Engineer: The target is a predicted transcriptional regulator from Desulfovibrionaceae, possibly just one domain of it: MPSMVSTRFDTATLERLDEAVHALGQTRSGLIKNAVNHYLEYLTWYSAEVQKGLDDVEAGRVFSHEEVADKLKGLGVELD

The starting design is an 84-residue minibinder: PSLMEKIMEAIEILRRLLAGEDGPGEEEALKRRFKELMRELRRAVREGRIDMDQVEEMLSPLPPSSALRFVVKELIMERRRRRQ

Co-folded model of the target and the binder:
């Protein structure tokens, strides 16, 4: 069951929000909800990436740019 | 997905490829997606659609994994090559 949340924006931010609402044909609440969900997804990714980076260091999985390029080439992946 | 989301996806895929823990069919799909993502991102960099200074700022607090460093450095190098 959804819950109501309220917050206050300064005038400049509200004007930008309303411009986006008009341009996208969305509701104000819909645009806010989408933006919050997108940011929460980013925070989840960020937390996981920090932990993975720490795990890599502890495991000695630290490779230079050239070493990564060589590993990719060995897998058949060349970007240039 | 947004360009930032594509950068994050590319980093995650590269981490999986470097770990080598996926099965052969899954690995082949990851290689295809990684090449596709890097091509799209490099094009976006050439076209000025990615603010690499902002990307570096958002990612700077992370412990820099080898995958993260590689993807970001490749895009920084792409910006330098195309703007000269």
């Amino acid at each position: 069951m959804p819950s109501m949340v309220s917050t206050r924006f300064d005038t400049a931010t509200l004007e930008r929000l309303d411009e986006a609402v008009h341009a996208l044909g969305q509701t104000r609440s819909g645009l806010i909800k989408n933006a919050v969900n997108h940011y929460l997804e980013y925070l989840t990714w960020y937390s996981a990436e920090v932990q993975k980076g720490l795990d890599d260091v502890e495991a000695g999985r630290v490779f230079s740019h050239e070493e990564v390029a060589d590993k990719l080439k060995g897998l058949g992946v060349e970007l240039d | 997905p947004s360009l930032m989301e594509k950068i994050m996806e590319a980093i995650e895929i590269l981490r999986r490829l470097l770990a080598g823990e996926d099965g052969p069919g899954e690995e082949e799909a990851l290689k295809r997606r990684f090449k596709e993502l890097m091509r799209e991102l490099r094009r976006a960099v050439r076209e000025g659609r990615i603010d690499m200074d902002q990307v570096e700022e958002m990612l700077s607090p992370l412990p820099p994994s080898s995958a993260l460093r590689f993807v970001v450095k490749e895009l920084i190098m792409e910006r330098r090559r195309r703007r000269q």

How does it sit?

Analyst: Every structure and outcome here is computed, and none rests on a binding measurement. The binder's first helix lies against target Tyr42, Trp45, Lys52, Val68 and Leu72. Its second helix meets the target's tail, from Leu75 to Asp80. The end of the third helix and the following loop cover target Tyr42 to Val50, while the fourth helix faces target Phe63 to Leu72.

Engineer: Take L14K, in the binder's first helix. Is it likely to gain or lose affinity?

Analyst: Likely to lose a great deal, so the starting design remains the parent. Leu14 rests on target Val68 and Leu72, whereas the lysine design has no reliable docked position. Burying a charge against those hydrophobic side chains is probably too costly.

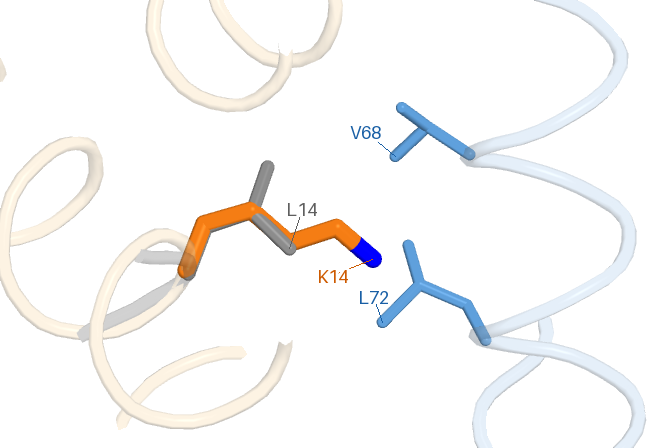
L14K laid onto the parent's pose beside target Val68 and Leu72, with the old side chain gray, the new one orange and target residues blue. Throughout, dashed lines are the polar contacts of just the one model drawn; the text counts only contacts that most of the models share.

Engineer: Is binding preserved, improved or reduced following K73E, in the fourth helix?

Analyst: Improved, in the prediction, and this design becomes the parent. Lysine and glutamate both lie against target His65, so the contacts alone don't explain the gain. An acid may be a better neighbor for histidine, which can donate a hydrogen bond or carry positive charge.

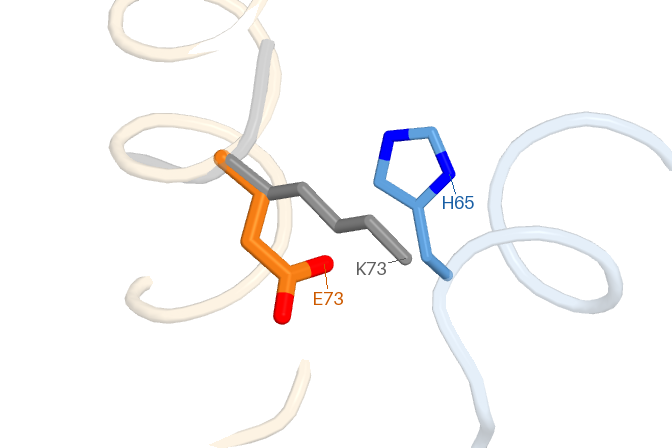
K73E beside target His65.

Engineer: Does R80E, further along that helix, enhance binding?

Analyst: No, predicted binding is essentially unaltered, and the parent stays. Neither arginine nor glutamate makes lasting contact with the target, which probably explains why reversing the charge matters so little.

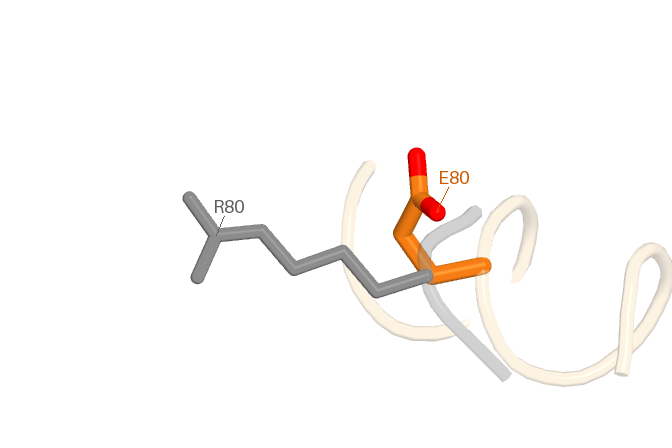
R80E, with no target residue near enough to draw.

Engineer: What about R42Y in the second helix together with M77F in the fourth?

Analyst: Affinity probably holds, and neither is kept. Binder Arg42 only grazes target Leu79 and Asp80, while tyrosine packs against both. Phenylalanine likewise turns Met77's glancing contact with target His65 into packing. Meanwhile, binder Arg15 loses its salt bridge to target Asp56. The extra aromatic surface brings no net predicted benefit.

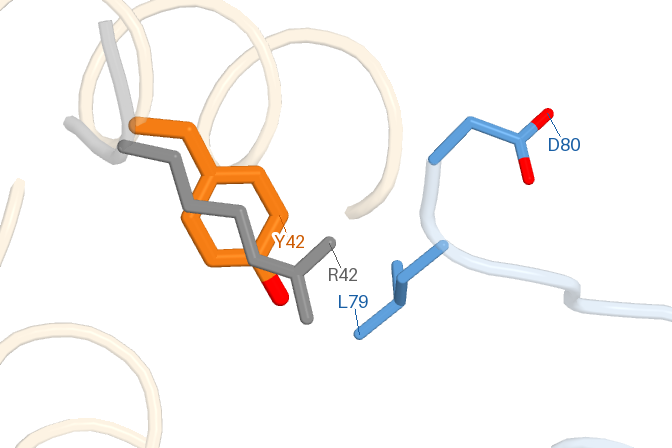
R42Y beside target Leu79 and Asp80.

Engineer: How does binding fare with L62I, in the loop before the fourth helix?

Analyst: It is predicted to be preserved, so the parent is unchanged. Both side chains lie against target Trp45, Tyr46 and Glu49. This patch seems to accept either branching pattern in a hydrophobic side chain of that size.

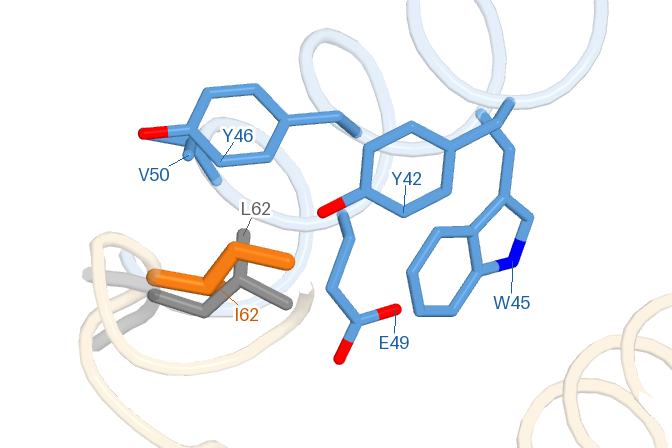
L62I among target Tyr42, Trp45, Tyr46, Glu49 and Val50.

Engineer: Does L68H, early in the fourth helix, strengthen binding?

Analyst: No, the modelled binding is about the same, and leucine stays. Leu68 packs against target Glu49, but histidine finds no stable partner, and binder Ser65 loses its hydrogen bond to that glutamate. Those contacts appear dispensable in this parent.

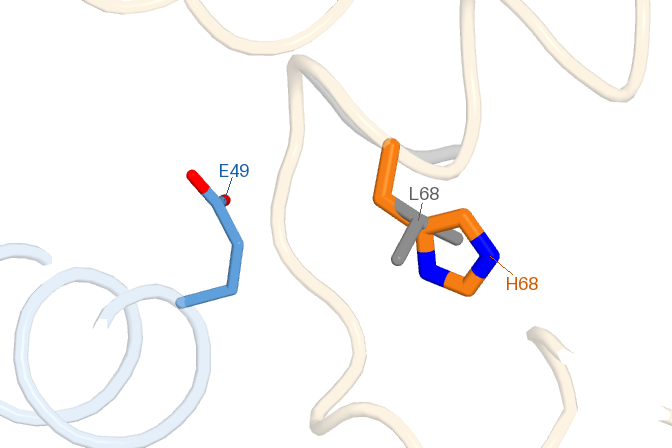
L68H beside target Glu49.

Engineer: Would the loop mutation P64L gain or lose affinity?

Analyst: It is likely to gain, and it becomes the parent. Pro64 has no persistent target contact, while leucine reaches the ring of target Tyr46. Nearby, binder Met58 moves its backbone hydrogen bond from target Tyr42 to Tyr46 and meets Trp45, and binder Pro63 meets target Leu54. Binder Leu59 and Leu62 let go of Trp45 and Tyr46, respectively. The benefit may come from this resettling as much as from the leucine's own contact.

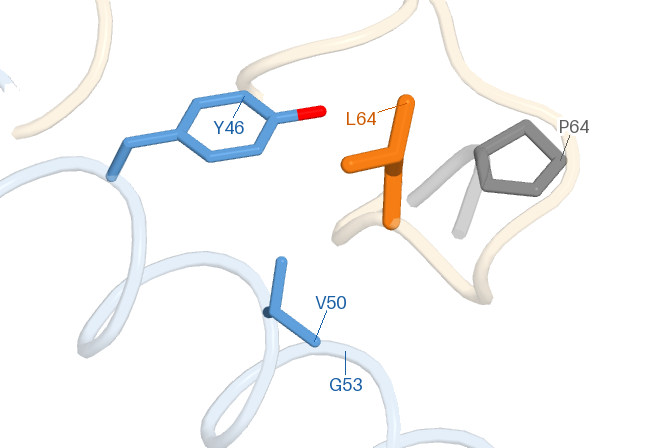
P64L near target Tyr46, Val50 and Gly53.

Engineer: With K35D in the second helix and P63L in the loop, is binding preserved, improved or reduced?

Analyst: Sharply reduced, by prediction, so both are dropped. Lys35 lies on target Val77, whereas aspartate loses that contact and puts its negative charge near target Glu78. Leucine at 63 gives up the proline's contact with target Leu54. Binder Leu59 and Leu62 regain some aromatic contacts, but Phe34, Met38 and Arg42 all lose target Leu79. Charge repulsion may dislodge the tail, though either mutation could be responsible.

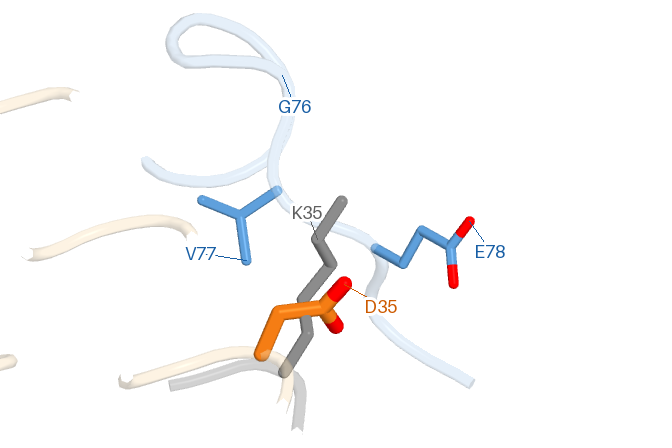
K35D near target Gly76, Val77 and Glu78.

Engineer: Does K31W, also in the second helix, enhance binding?

Analyst: No, it reduces predicted binding, and lysine stays. Lys31 packs against target Leu75 and Val77 and hydrogen bonds to the Leu75 backbone. Tryptophan keeps the packing and adds target Leu72, while binder Leu18 picks up target Phe63, but the hydrogen bond disappears. That polar anchor seems worth more than the added bulk.

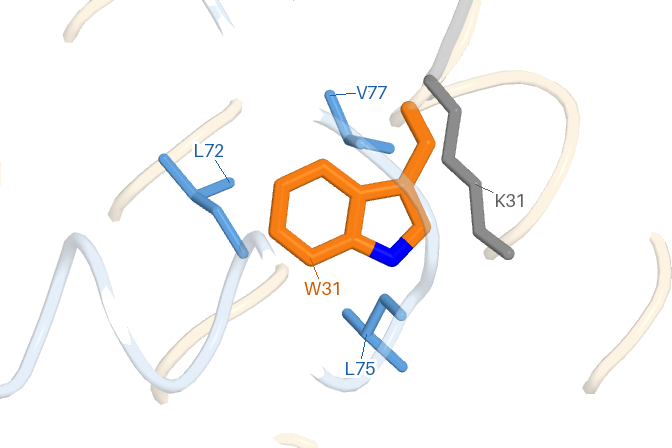
K31W beside target Leu72, Leu75 and Val77.

Engineer: Is L68I with E74R, both in the fourth helix, likely to gain or lose affinity?

Analyst: Likely to lose, and the parent stands. In this parent Leu68 touches target Trp45 and Glu49, and isoleucine keeps only Glu49. Arginine at 74 adds packing on target Leu79 and a salt bridge to Asp80, but while still touching target His65, it lacks the glutamate's hydrogen bond there. Binder Met58 also leaves Trp45 and returns its backbone bond to target Tyr42. Losing the histidine bond is a plausible cause, but the two mutations can't be separated.

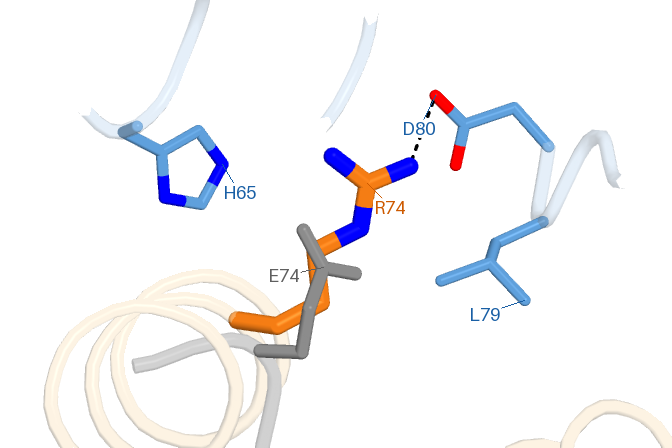
E74R near target His65, Leu79 and Asp80.

Engineer: What happens to binding with L18V, in the first helix?

Analyst: It is expected to be preserved, and valine isn't adopted. Leu18 touches target Val68 and Lys71. Valine keeps Lys71 and trades Val68 for Phe63, while binder Leu17 picks up target Leu75. Small rearrangements seem to make up for the shorter side chain.

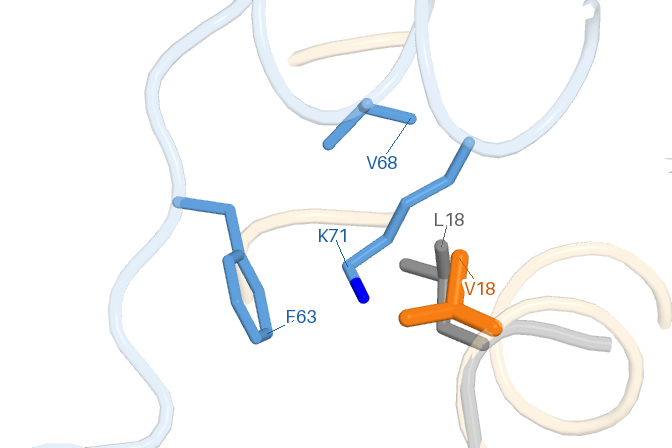
L18V near target Phe63, Val68 and Lys71.

Engineer: Does R15G, in the same helix, enhance binding?

Analyst: No, computed binding barely changes, so arginine remains. Arg15 forms salt bridges with target Glu49 and Asp56, but also lies against the positively charged target Lys52. Glycine makes none of these contacts. Perhaps the attraction and repulsion roughly cancel.

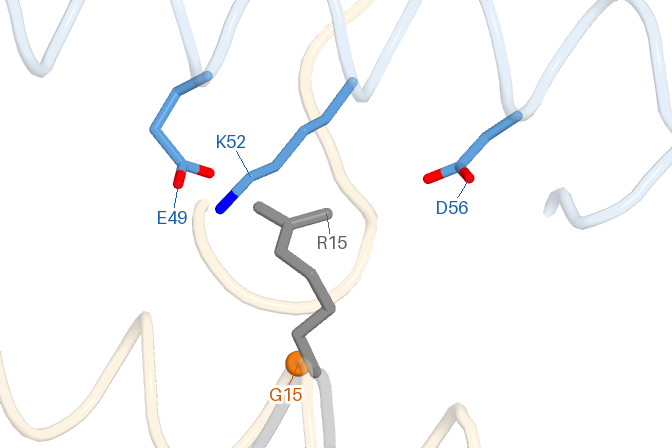
R15G near target Glu49, Lys52 and Asp56.

Engineer: Should affinity rise or fall with R42K in the second helix and L64I in the loop?

Analyst: Likely neither, and the parent is retained. Binder Arg42 packs against target Leu79 here, while lysine only brushes Leu79 and Asp80. Isoleucine just skims target Tyr46 and Gly53, where leucine packs on Tyr46. Binder Glu74 gains contact with Leu79. Close packing at 64 may therefore be optional, although the paired mutations could mask each other.

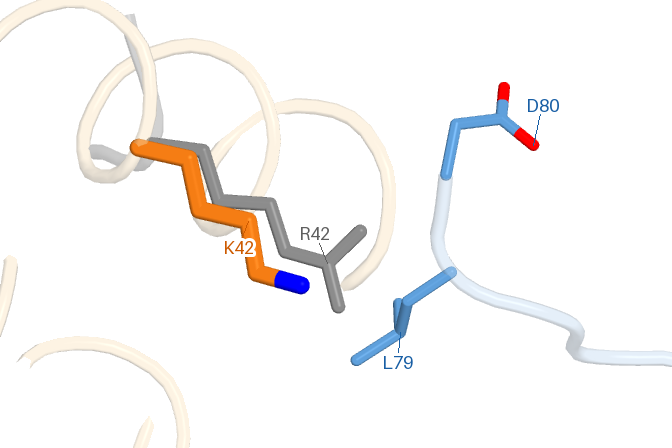
R42K beside target Leu79 and Asp80.

Engineer: Is binding preserved, improved or reduced following M8R in the first helix and S65P in the loop?

Analyst: Improved, according to the prediction, and both pass into the new parent. Arginine lies on target Trp45 as methionine does, and a positive charge can pair well with an aromatic ring. Proline exchanges the serine's hydrogen bond to target Glu49 for packing against Glu49, Lys52 and Gly53, and may stiffen the loop. Binder Glu5 also no longer sits close to the like charge of target Glu41. Neither mutation can take the credit alone.

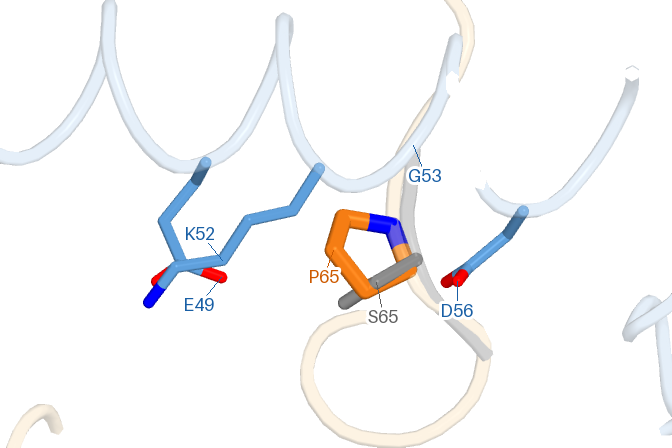
S65P near target Glu49, Lys52, Gly53 and Asp56.

Engineer: Does L64H, in that loop, enhance binding?

Analyst: No, it is predicted to weaken binding, so leucine stays. Histidine hydrogen bonds to target Tyr46 instead of packing against it. Since isoleucine is tolerated in the earlier pair, this site seems to prefer a branched hydrophobic side chain. A polar ring must shed water, and the new bond may not repay that cost.

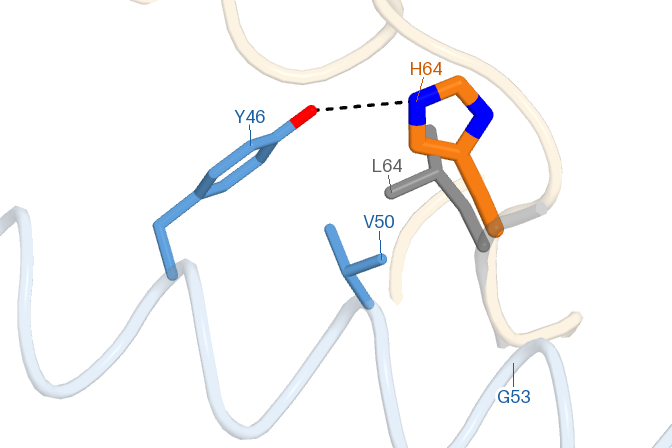
L64H near target Tyr46, Val50 and Gly53.

Engineer: Is M38F, in the second helix, likely to gain or lose affinity?

Analyst: Likely neither, and methionine is kept. Both side chains rest on target Leu79, and binder Arg42 gains a hydrogen bond to the Leu79 backbone without a clear predicted benefit. Either hydrophobic residue seems adequate.

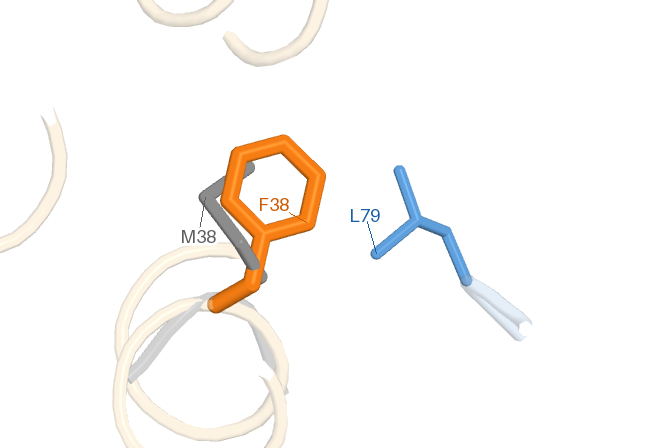
M38F beside target Leu79.

Engineer: Which design comes out best overall?

Analyst: The one carrying M8R, P64L, S65P and K73E. It has a confidently modelled interface and is predicted to bind far better than the starting design: PSLMEKIREAIEILRRLLAGEDGPGEEEALKRRFKELMRELRRAVREGRIDMDQVEEMLSPLPLPSALRFVVEELIMERRRRRQ

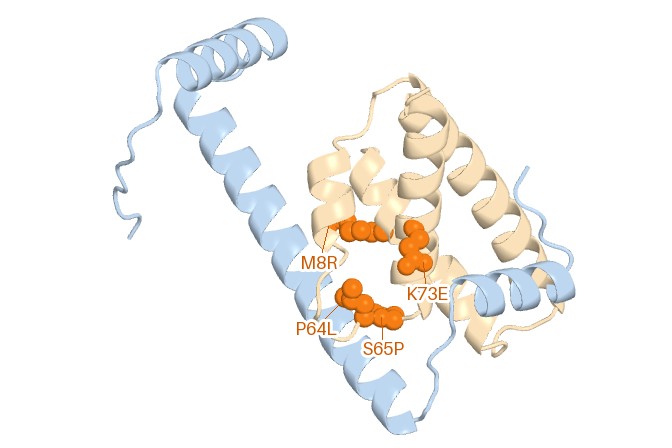
The final complex, with the target pale blue, the binder pale orange and the side chains that differ from the start as orange spheres.

Engineer: So what does this target want from a binder?

Analyst: The predictions favor hydrophobic cover for target Val68, Leu72 and Leu79, supplied by binder Leu14, Phe34, Met38 and Phe70, though Phe34 and Phe70 are never varied. Along the target helix from Trp45 to Leu54, they favor a largely nonpolar loop, with leucine or isoleucine at binder 62 and 64, in a design that also has Pro63, Pro65 and Arg8. For polar contacts, they favor Lys31 reaching the backbone of target Leu75, and glutamate beside target His65 at binder 73 and, less certainly, 74.

They argue against lysine at binder 14, tryptophan at 31 and histidine at 64, and more tentatively against an acid at 35, near target Glu78. Binder positions 15, 18, 42 and 80 look tolerant of the changes tried, and extra aromatic bulk at 38, 42 or 77 brings no predicted gain.